Q: The target is a polymerase nucleotidyl transferase domain-containing protein from Thermoprotei, and both chains are numbered sequentially.

Target: MSWEYLKRKWEERKEILKNARQYVKLIKEICVKKIDPDCRVILFGSIARGNYRIDSDIDVLIITDKAKSVWDKANIEVIIERELNIGDPFEFHIVNKNEYENWYKKFIDIYEEF

Starting nanobody: QVQLVESGGGLVQAGGSLRLSCAASGFISDDDLMGWYRQAPGKQRELVAAIMGVSRPDYADFVKGRFTISRGNAKNTVYLQMNSLSVEDTAVYYCATFSLDDDDDEGTEYWGQGTQVTVSS

Modelled complex:
């Protein structure tokens, strides 16, 4: 790999992180259209707190009762990733309403719901 | 203005280890891309390893798990831990940085003077 290639990767990641909210809006649209019209999509983590760095993930919580099993969650993530042609730096957390109320709600401090 | 100073080079027997350090004098950010190049006599410079931020390294194929790049959290320093060295690793090793201003599409690159690594068989 060349230094020029790594500089391009660095620039691409910076641009994706800078525009994280635009991507999350599209994720919400896909979730509503193709997965669950009642889904909730929440941006949290360093992006929502405003202290992200170049090596941060974009933490996206998706709340849907279509997420019944590990396999359901994996399929939902694949649908979103394929539709938007995205992956890194997004980190998806796909949970049902029970998991959200009992676990994630406690850990999320600053967030933005879409 | 940033100046980069490499250290930790020297003579080592094949199979041995060295740890290179690169200290930046001047402002650099945790968001910068930092890396190591090497140049052997009569050869072109080649990338050895780079790290984006503090947690996203990349390595040249010839490294084959032998080297580890890391960045000091409290210091403007990048390290290259080199293990299982062979005579083909003999080169001058250079530190480099690249950063892009938020309002500028052109990045600024800085290079060090290099540190010699010599691996004897």
């Amino acid at each position: 790999m060349s230094w020029e290639y790594l500089k391009r990767k660095w620039e691409e990641r910076k641009e994706i992180l800078k525009n994280a909210r635009q991507y999350v809006k599209l994720i919400k649209e896909i979730c509503v259209k193709k997965i669950d019209p009642d889904c909730r999509v929440i941006l949290f983590g360093s992006i929502a707190r405003g202290n992200y760095r170049i090596d941060s993930d974009i933490d996206v919580l998706i709340i849907t009762d279509k997420a019944k099993s590990v396999w359901d969650k994996a399929n939902i993530e694949v649908i979103i990733e394929r539709e938007l042609n995205i992956g890194d730096p997004f980190e998806f957390h796909i949970v049902n309403k029970n998991e959200y109320e009992n676990w994630y709600k406690k850990f999320i401090d600053i967030y933005e719901e879409f | 203005q940033v100046q980069l100073v490499e250290s930790g080079g020297g003579l080592v027997q094949a199979g041995g280890s060295l740890r290179l350090s690169c200290a930046a004098s001047g402002f650099i950010s945790d968001d910068d891309l930092m890396g190591w190049y090497r140049q052997a006599p009569g050869k072109q410079r080649e990338l050895v390893a780079a790290i984006m931020g503090v947690s996203r390294p990349d390595y040249a194929d010839f490294v084959k798990g032998r080297f580890t790049i890391s960045r000091g959290n409290a210091k403007n320093t990048v390290y290259l831990q080199m293990n299982s060295l062979s005579v083909e690793d003999t080169a001058v090793y250079y530190c480099a940085t690249f950063s892009l201003d938020d309002d500028d599409d052109e990045g600024t690159e800085y290079w060090g003077q290099g540190t010699q690594v010599t691996v004897s068989s």

A: All structures and shifts in binding here are predictions, not measurements.

Q: Does changing glycine 53 to histidine in the binder's CDR2 enhance binding?

A: No, it reduces predicted binding. Gly53 only grazes target Ile54 and Asp55. Histidine hydrogen-bonds to target Arg53, but the binder loses backbone hydrogen bonds to target Trp10 and Asp55, suggesting that the added bulk shifts it.

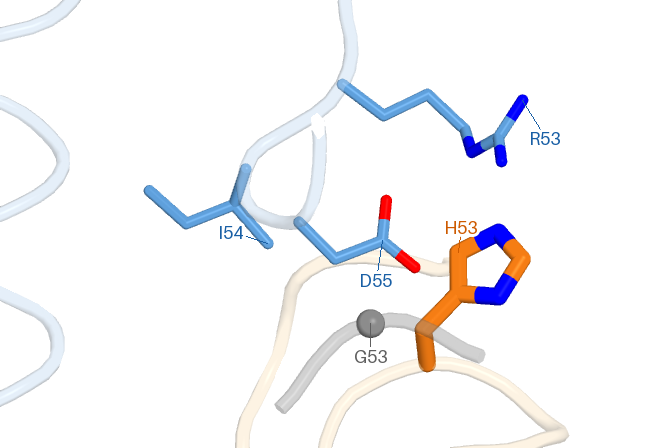
Glycine 53 to histidine, with the old side chain gray, the new orange, and target Arg53, Ile54 and Asp55 blue. These views use one predicted model apiece and draw its polar contacts as dashes; a bond that most other predictions lack is treated as absent in the text.

Q: Is valine 54 to glycine with aspartate 58 to asparagine, both in CDR2, an upgrade?

A: No, a predicted downgrade. Val54 makes a backbone hydrogen bond to target Asp55, and Asp58 rests against target Leu6. The variant cannot be placed reliably, so its contacts offer no explanation.

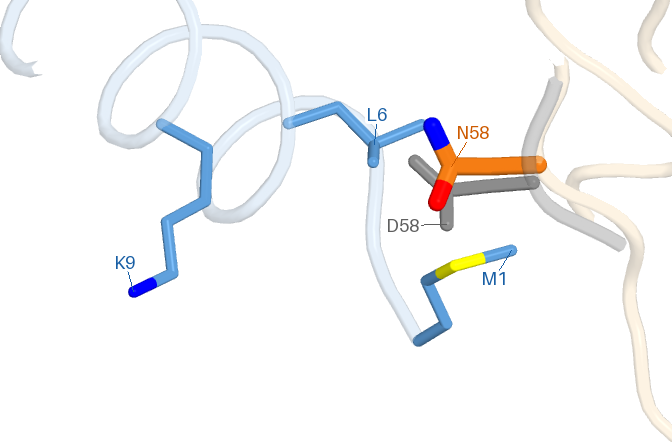
Aspartate 58 to asparagine, with target Met1, Leu6 and Lys9.

Q: Tell me whether aspartate 30 to glutamate in CDR1, with leucine 100 to threonine in CDR3, leaves binding better or worse.

A: Better, as modelled, and this becomes the working design. The longer Glu30 keeps the salt bridge to target Arg53 and adds packing. Thr100 retains leucine's contact with target Trp10 and gains a hydrogen bond to target Lys14. Either change could be responsible.

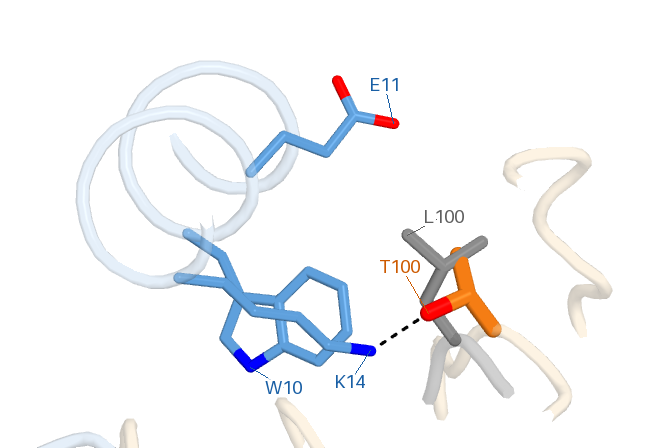
Leucine 100 to threonine, with target Trp10, Glu11 and Lys14.

Q: Should I expect glycine 53 to asparagine plus valine 54 to arginine to boost binding?

A: No, expect a steep decline. These CDR2 positions sit beside target Asp55, and no reliable bound structure emerges with the larger residues. Crowding is plausible but unconfirmed.

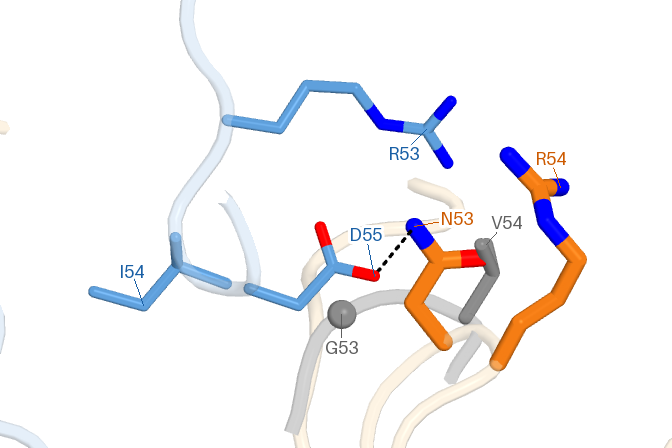
Glycine 53 to asparagine and valine 54 to arginine, with target Arg53, Ile54 and Asp55.

Q: Does alanine 96 to valine in CDR3 enhance binding?

A: Yes, it enhances predicted binding and joins the working design. Both residues touch target Trp3, but valine's extra methyl groups probably fill the space beside the ring better. Binder Leu47 also picks up contact with target Ser2.

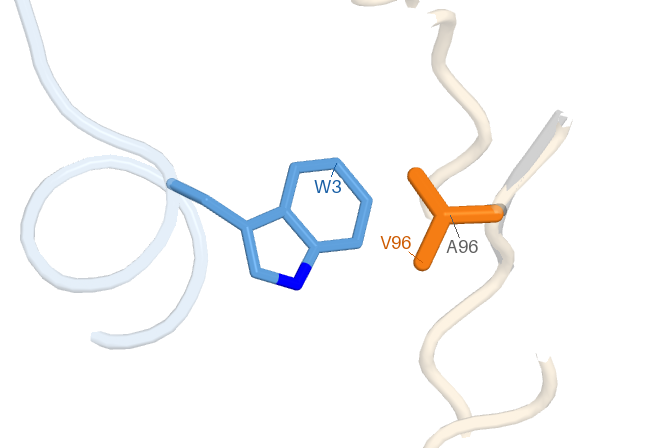
Alanine 96 to valine, with target Trp3.

Q: Is valine 54 to alanine, with glutamate 109 to valine in CDR3, an upgrade?

A: No, a computed downgrade. Ala54 preserves the backbone bond to target Asp55. Val109, however, cannot make glutamate's hydrogen bond to target Trp3 or salt bridge to target Lys7, which seems the likelier cost.

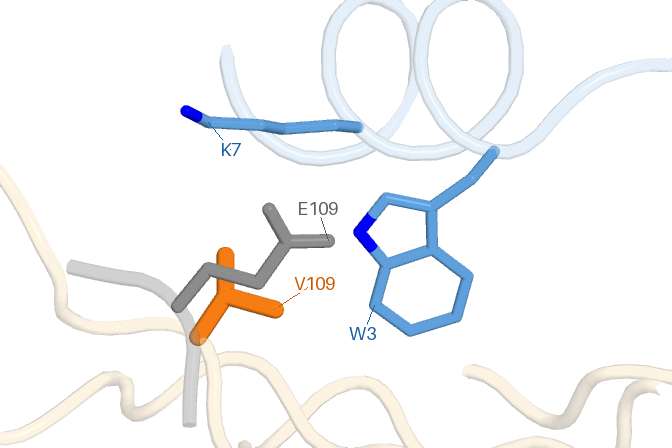
Glutamate 109 to valine, with target Trp3 and Lys7.

Q: Is binding better or worse with glutamate 30 to glutamine and aspartate 32 to isoleucine in CDR1?

A: Neither; predicted binding looks about equal, so the working design stands. Gln30 trades a salt bridge and packing with target Arg53 for a hydrogen bond. Position 32 only skims the target with either residue.

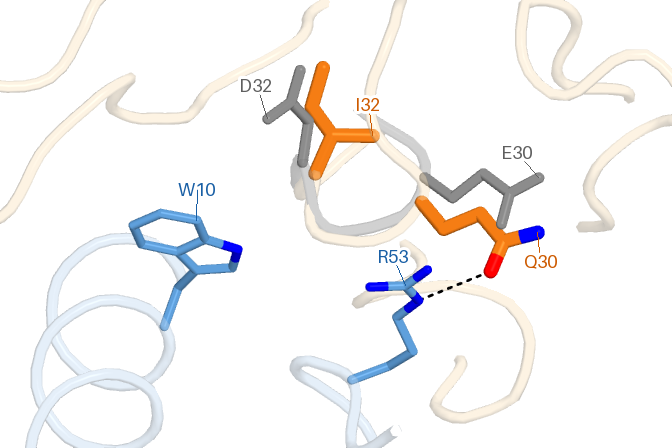
Glutamate 30 to glutamine and aspartate 32 to isoleucine, with target Trp10 and Arg53.

Q: Should I expect a boost from glycine 53 to tyrosine, with phenylalanine 98 to glutamine in CDR3?

A: No, expect a large decline. Phe98 spans target Trp3, Lys7, Trp10 and Glu11, while glutamine reaches only Lys7 and Trp10. Tyr53 gains packing against target Arg53 and Asp55, yet its bulk may compound the loss of phenylalanine's ring.

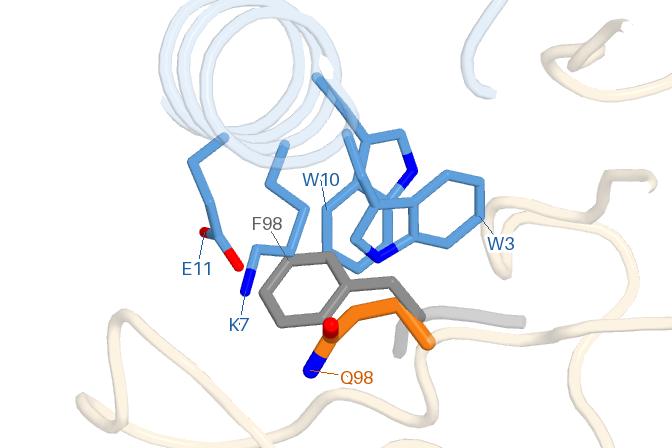
Phenylalanine 98 to glutamine, with target Trp3, Lys7, Trp10 and Glu11.

Q: Does leucine 33 to lysine in CDR1, with threonine 97 to isoleucine in CDR3, enhance binding?

A: No, it sharply reduces predicted binding. Leu33 nestles among target Trp3, Leu6, Lys7 and Trp10, whereas lysine keeps only Trp10. A charge probably suits this largely hydrophobic patch poorly. Position 97 has little contact to lose.

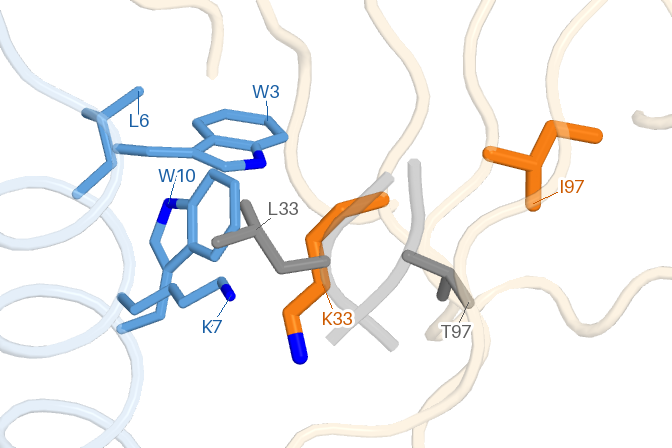
Leucine 33 to lysine and threonine 97 to isoleucine, with target Trp3, Leu6, Lys7 and Trp10.

Q: Is leucine 33 to valine with phenylalanine 98 to asparagine an upgrade?

A: No, a major predicted downgrade. Val33 loses target Leu6 and Lys7, and Asn98 holds only target Trp3. Shrinking both side chains probably leaves the interface's centre underfilled.

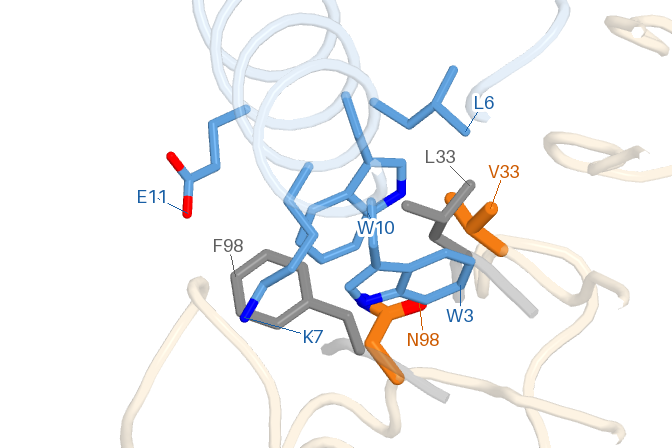
Leucine 33 to valine and phenylalanine 98 to asparagine, with target Trp3, Leu6, Lys7 and Trp10.

Q: Tell me whether glutamate 30 to glutamine with phenylalanine 98 to tyrosine leaves binding better or worse.

A: Better, by prediction, and both enter the working design. Tyrosine keeps the ring's packing and adds a hydrogen bond to target Glu11. Gln30 again swaps its salt bridge to target Arg53 for a hydrogen bond. Its earlier pairing is neutral, which points toward tyrosine, though neither change is isolated.

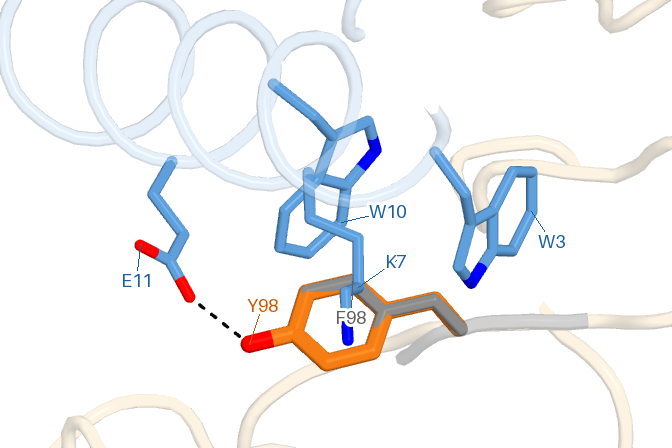
Phenylalanine 98 to tyrosine, with target Trp3, Lys7, Trp10 and Glu11.

Q: Should I expect leucine 33 to isoleucine plus threonine 100 to leucine to boost binding?

A: No, expect a steep decline. The differently branched Ile33 misses target Leu6, and Leu100 gives up threonine's hydrogen bonds to target Lys14. Shape and polarity may both matter.

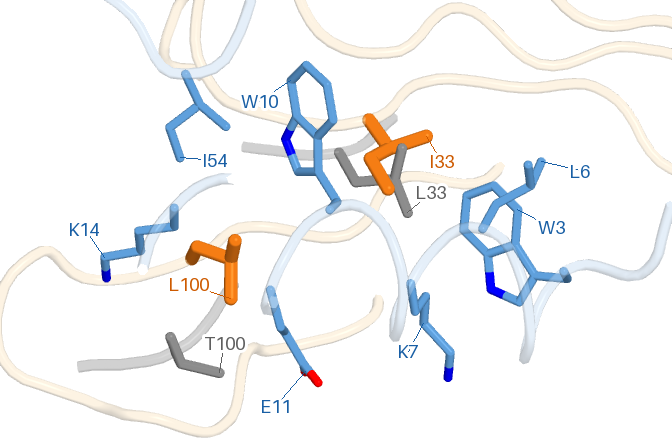
Leucine 33 to isoleucine and threonine 100 to leucine, with target residues including Leu6, Trp10 and Lys14.

Q: Does threonine 100 to glutamine enhance binding?

A: No, predicted binding is essentially unaltered, and threonine stays. Glutamine keeps the packing on target Trp10 and the backbone bond to target Lys14, so threonine's additional hydrogen bond appears dispensable.

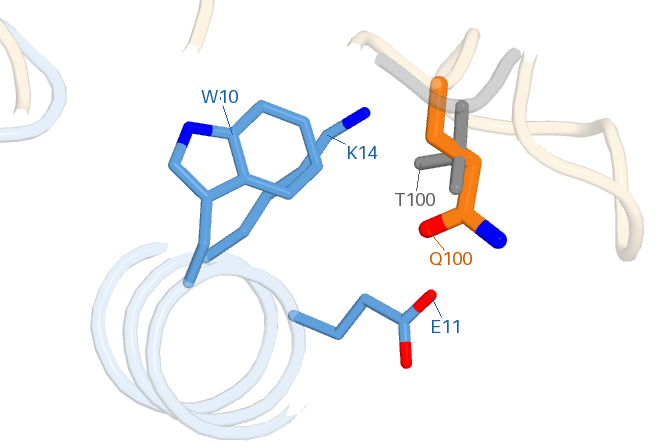
Threonine 100 to glutamine, with target Trp10, Glu11 and Lys14.

Q: Is glutamate 109 to aspartate an upgrade?

A: No, more of a predicted sidegrade, so glutamate remains. The shorter acid still hydrogen-bonds to target Trp3 and pairs with target Lys7, suggesting that either length serves.

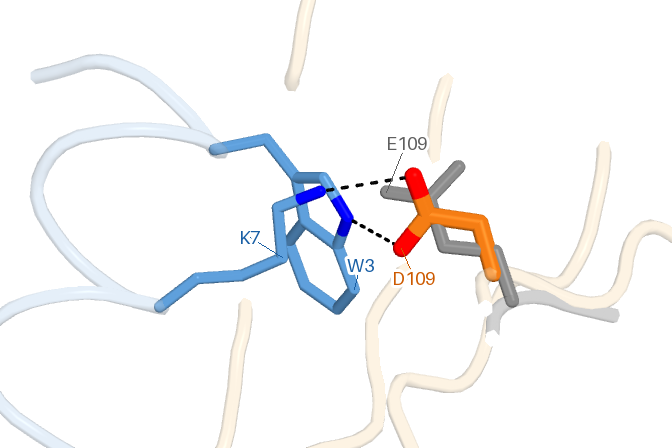
Glutamate 109 to aspartate, with target Trp3 and Lys7.

Q: Does glutamate 109 to tryptophan leave binding better or worse?

A: Worse, as computed. Tryptophan lies against target Trp3 and Lys7 but forfeits the hydrogen bond and salt bridge. Removing the like charge near target Glu4 apparently fails to compensate.

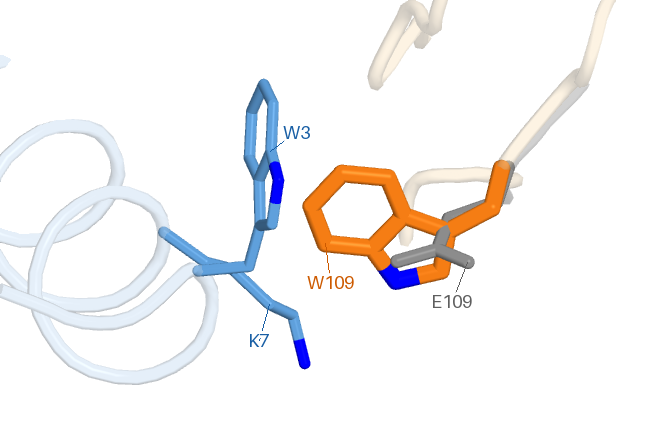
Glutamate 109 to tryptophan, with target Trp3 and Lys7.

Q: Should I expect a boost from tyrosine 59 to alanine in CDR2, with aspartate 105 to glutamate in CDR3?

A: No, expect no change, and neither is kept. Before and after, position 59 merely brushes target Met1 and position 105 has no lasting contact, so both seem peripheral.

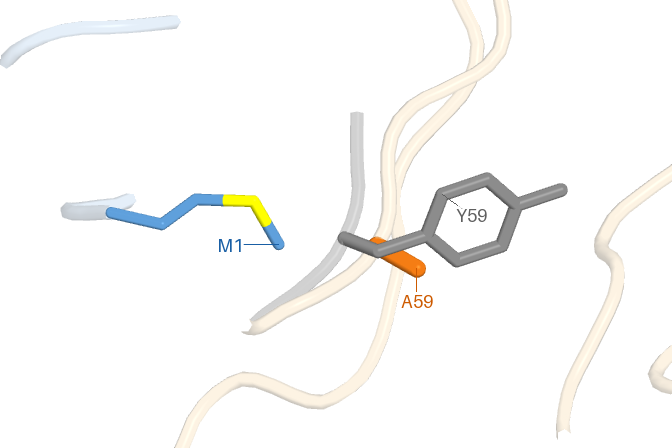
Tyrosine 59 to alanine, with target Met1.

Q: Does threonine 97 to methionine with serine 99 to tryptophan, both in CDR3, enhance binding?

A: No, modelled binding is about the same, and neither is kept. Position 97 stays marginal, and Trp99 touches target Trp10 less than serine does. Binder Thr100 loses its bonds to target Lys14, but binder Asp103 and Asp105 gain backbone bonds there, perhaps compensating.

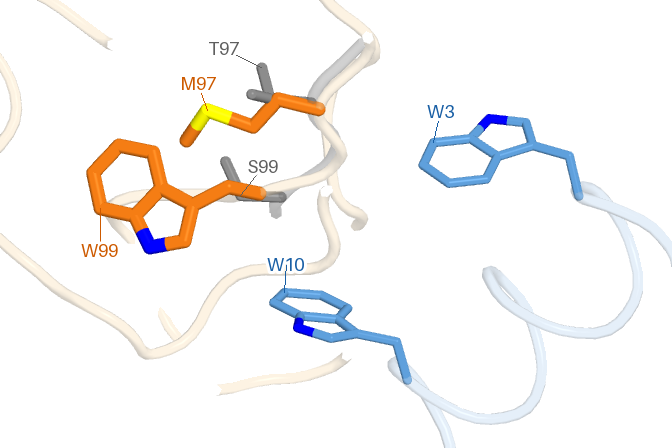
Threonine 97 to methionine and serine 99 to tryptophan, with target Trp3 and Trp10.

Q: Which design is best overall?

A: The working design, carrying aspartate 30 to glutamine, alanine 96 to valine, phenylalanine 98 to tyrosine and leucine 100 to threonine. It is predicted to bind far better than the start, with a confidently modelled interface.

Its sequence: QVQLVESGGGLVQAGGSLRLSCAASGFISQDDLMGWYRQAPGKQRELVAAIMGVSRPDYADFVKGRFTISRGNAKNTVYLQMNSLSVEDTAVYYCVTYSTDDDDDEGTEYWGQGTQVTVSS

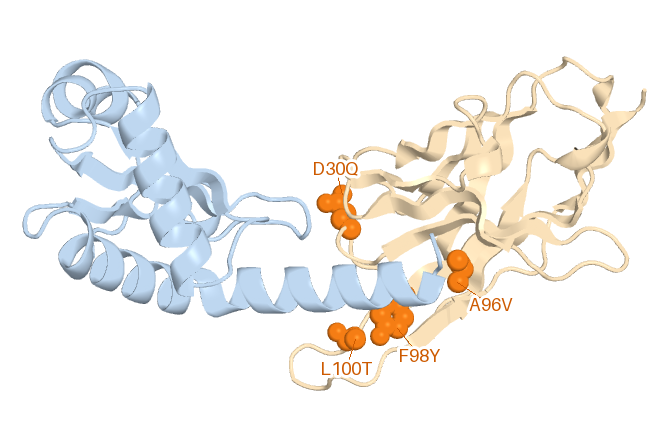
The final complex, with the target pale blue, the binder pale orange and the changed side chains as orange spheres.

Q: What does this target want from a binder?

A: The predictions favor close hydrophobic packing on the helical face formed by target Trp3, Leu6, Lys7 and Trp10. The binder supplies it with leucine at 33, valine at 96 and an aromatic ring at 98, apparently best as tyrosine, which also bonds to target Glu11.

Around that core, they favor polar partners: an acid at binder position 109 for target Trp3 and Lys7, threonine or glutamine at 100 for target Lys14, and glutamine or glutamate at 30 for target Arg53. They also favor keeping glycine at 53, beside the CDR2 backbone bonds to target Asp55.

Avoid bulk at binder position 53, charged or reshaped residues at 33, loss of the ring at 98 and hydrophobic residues at 109, remembering that much of this evidence comes from paired changes.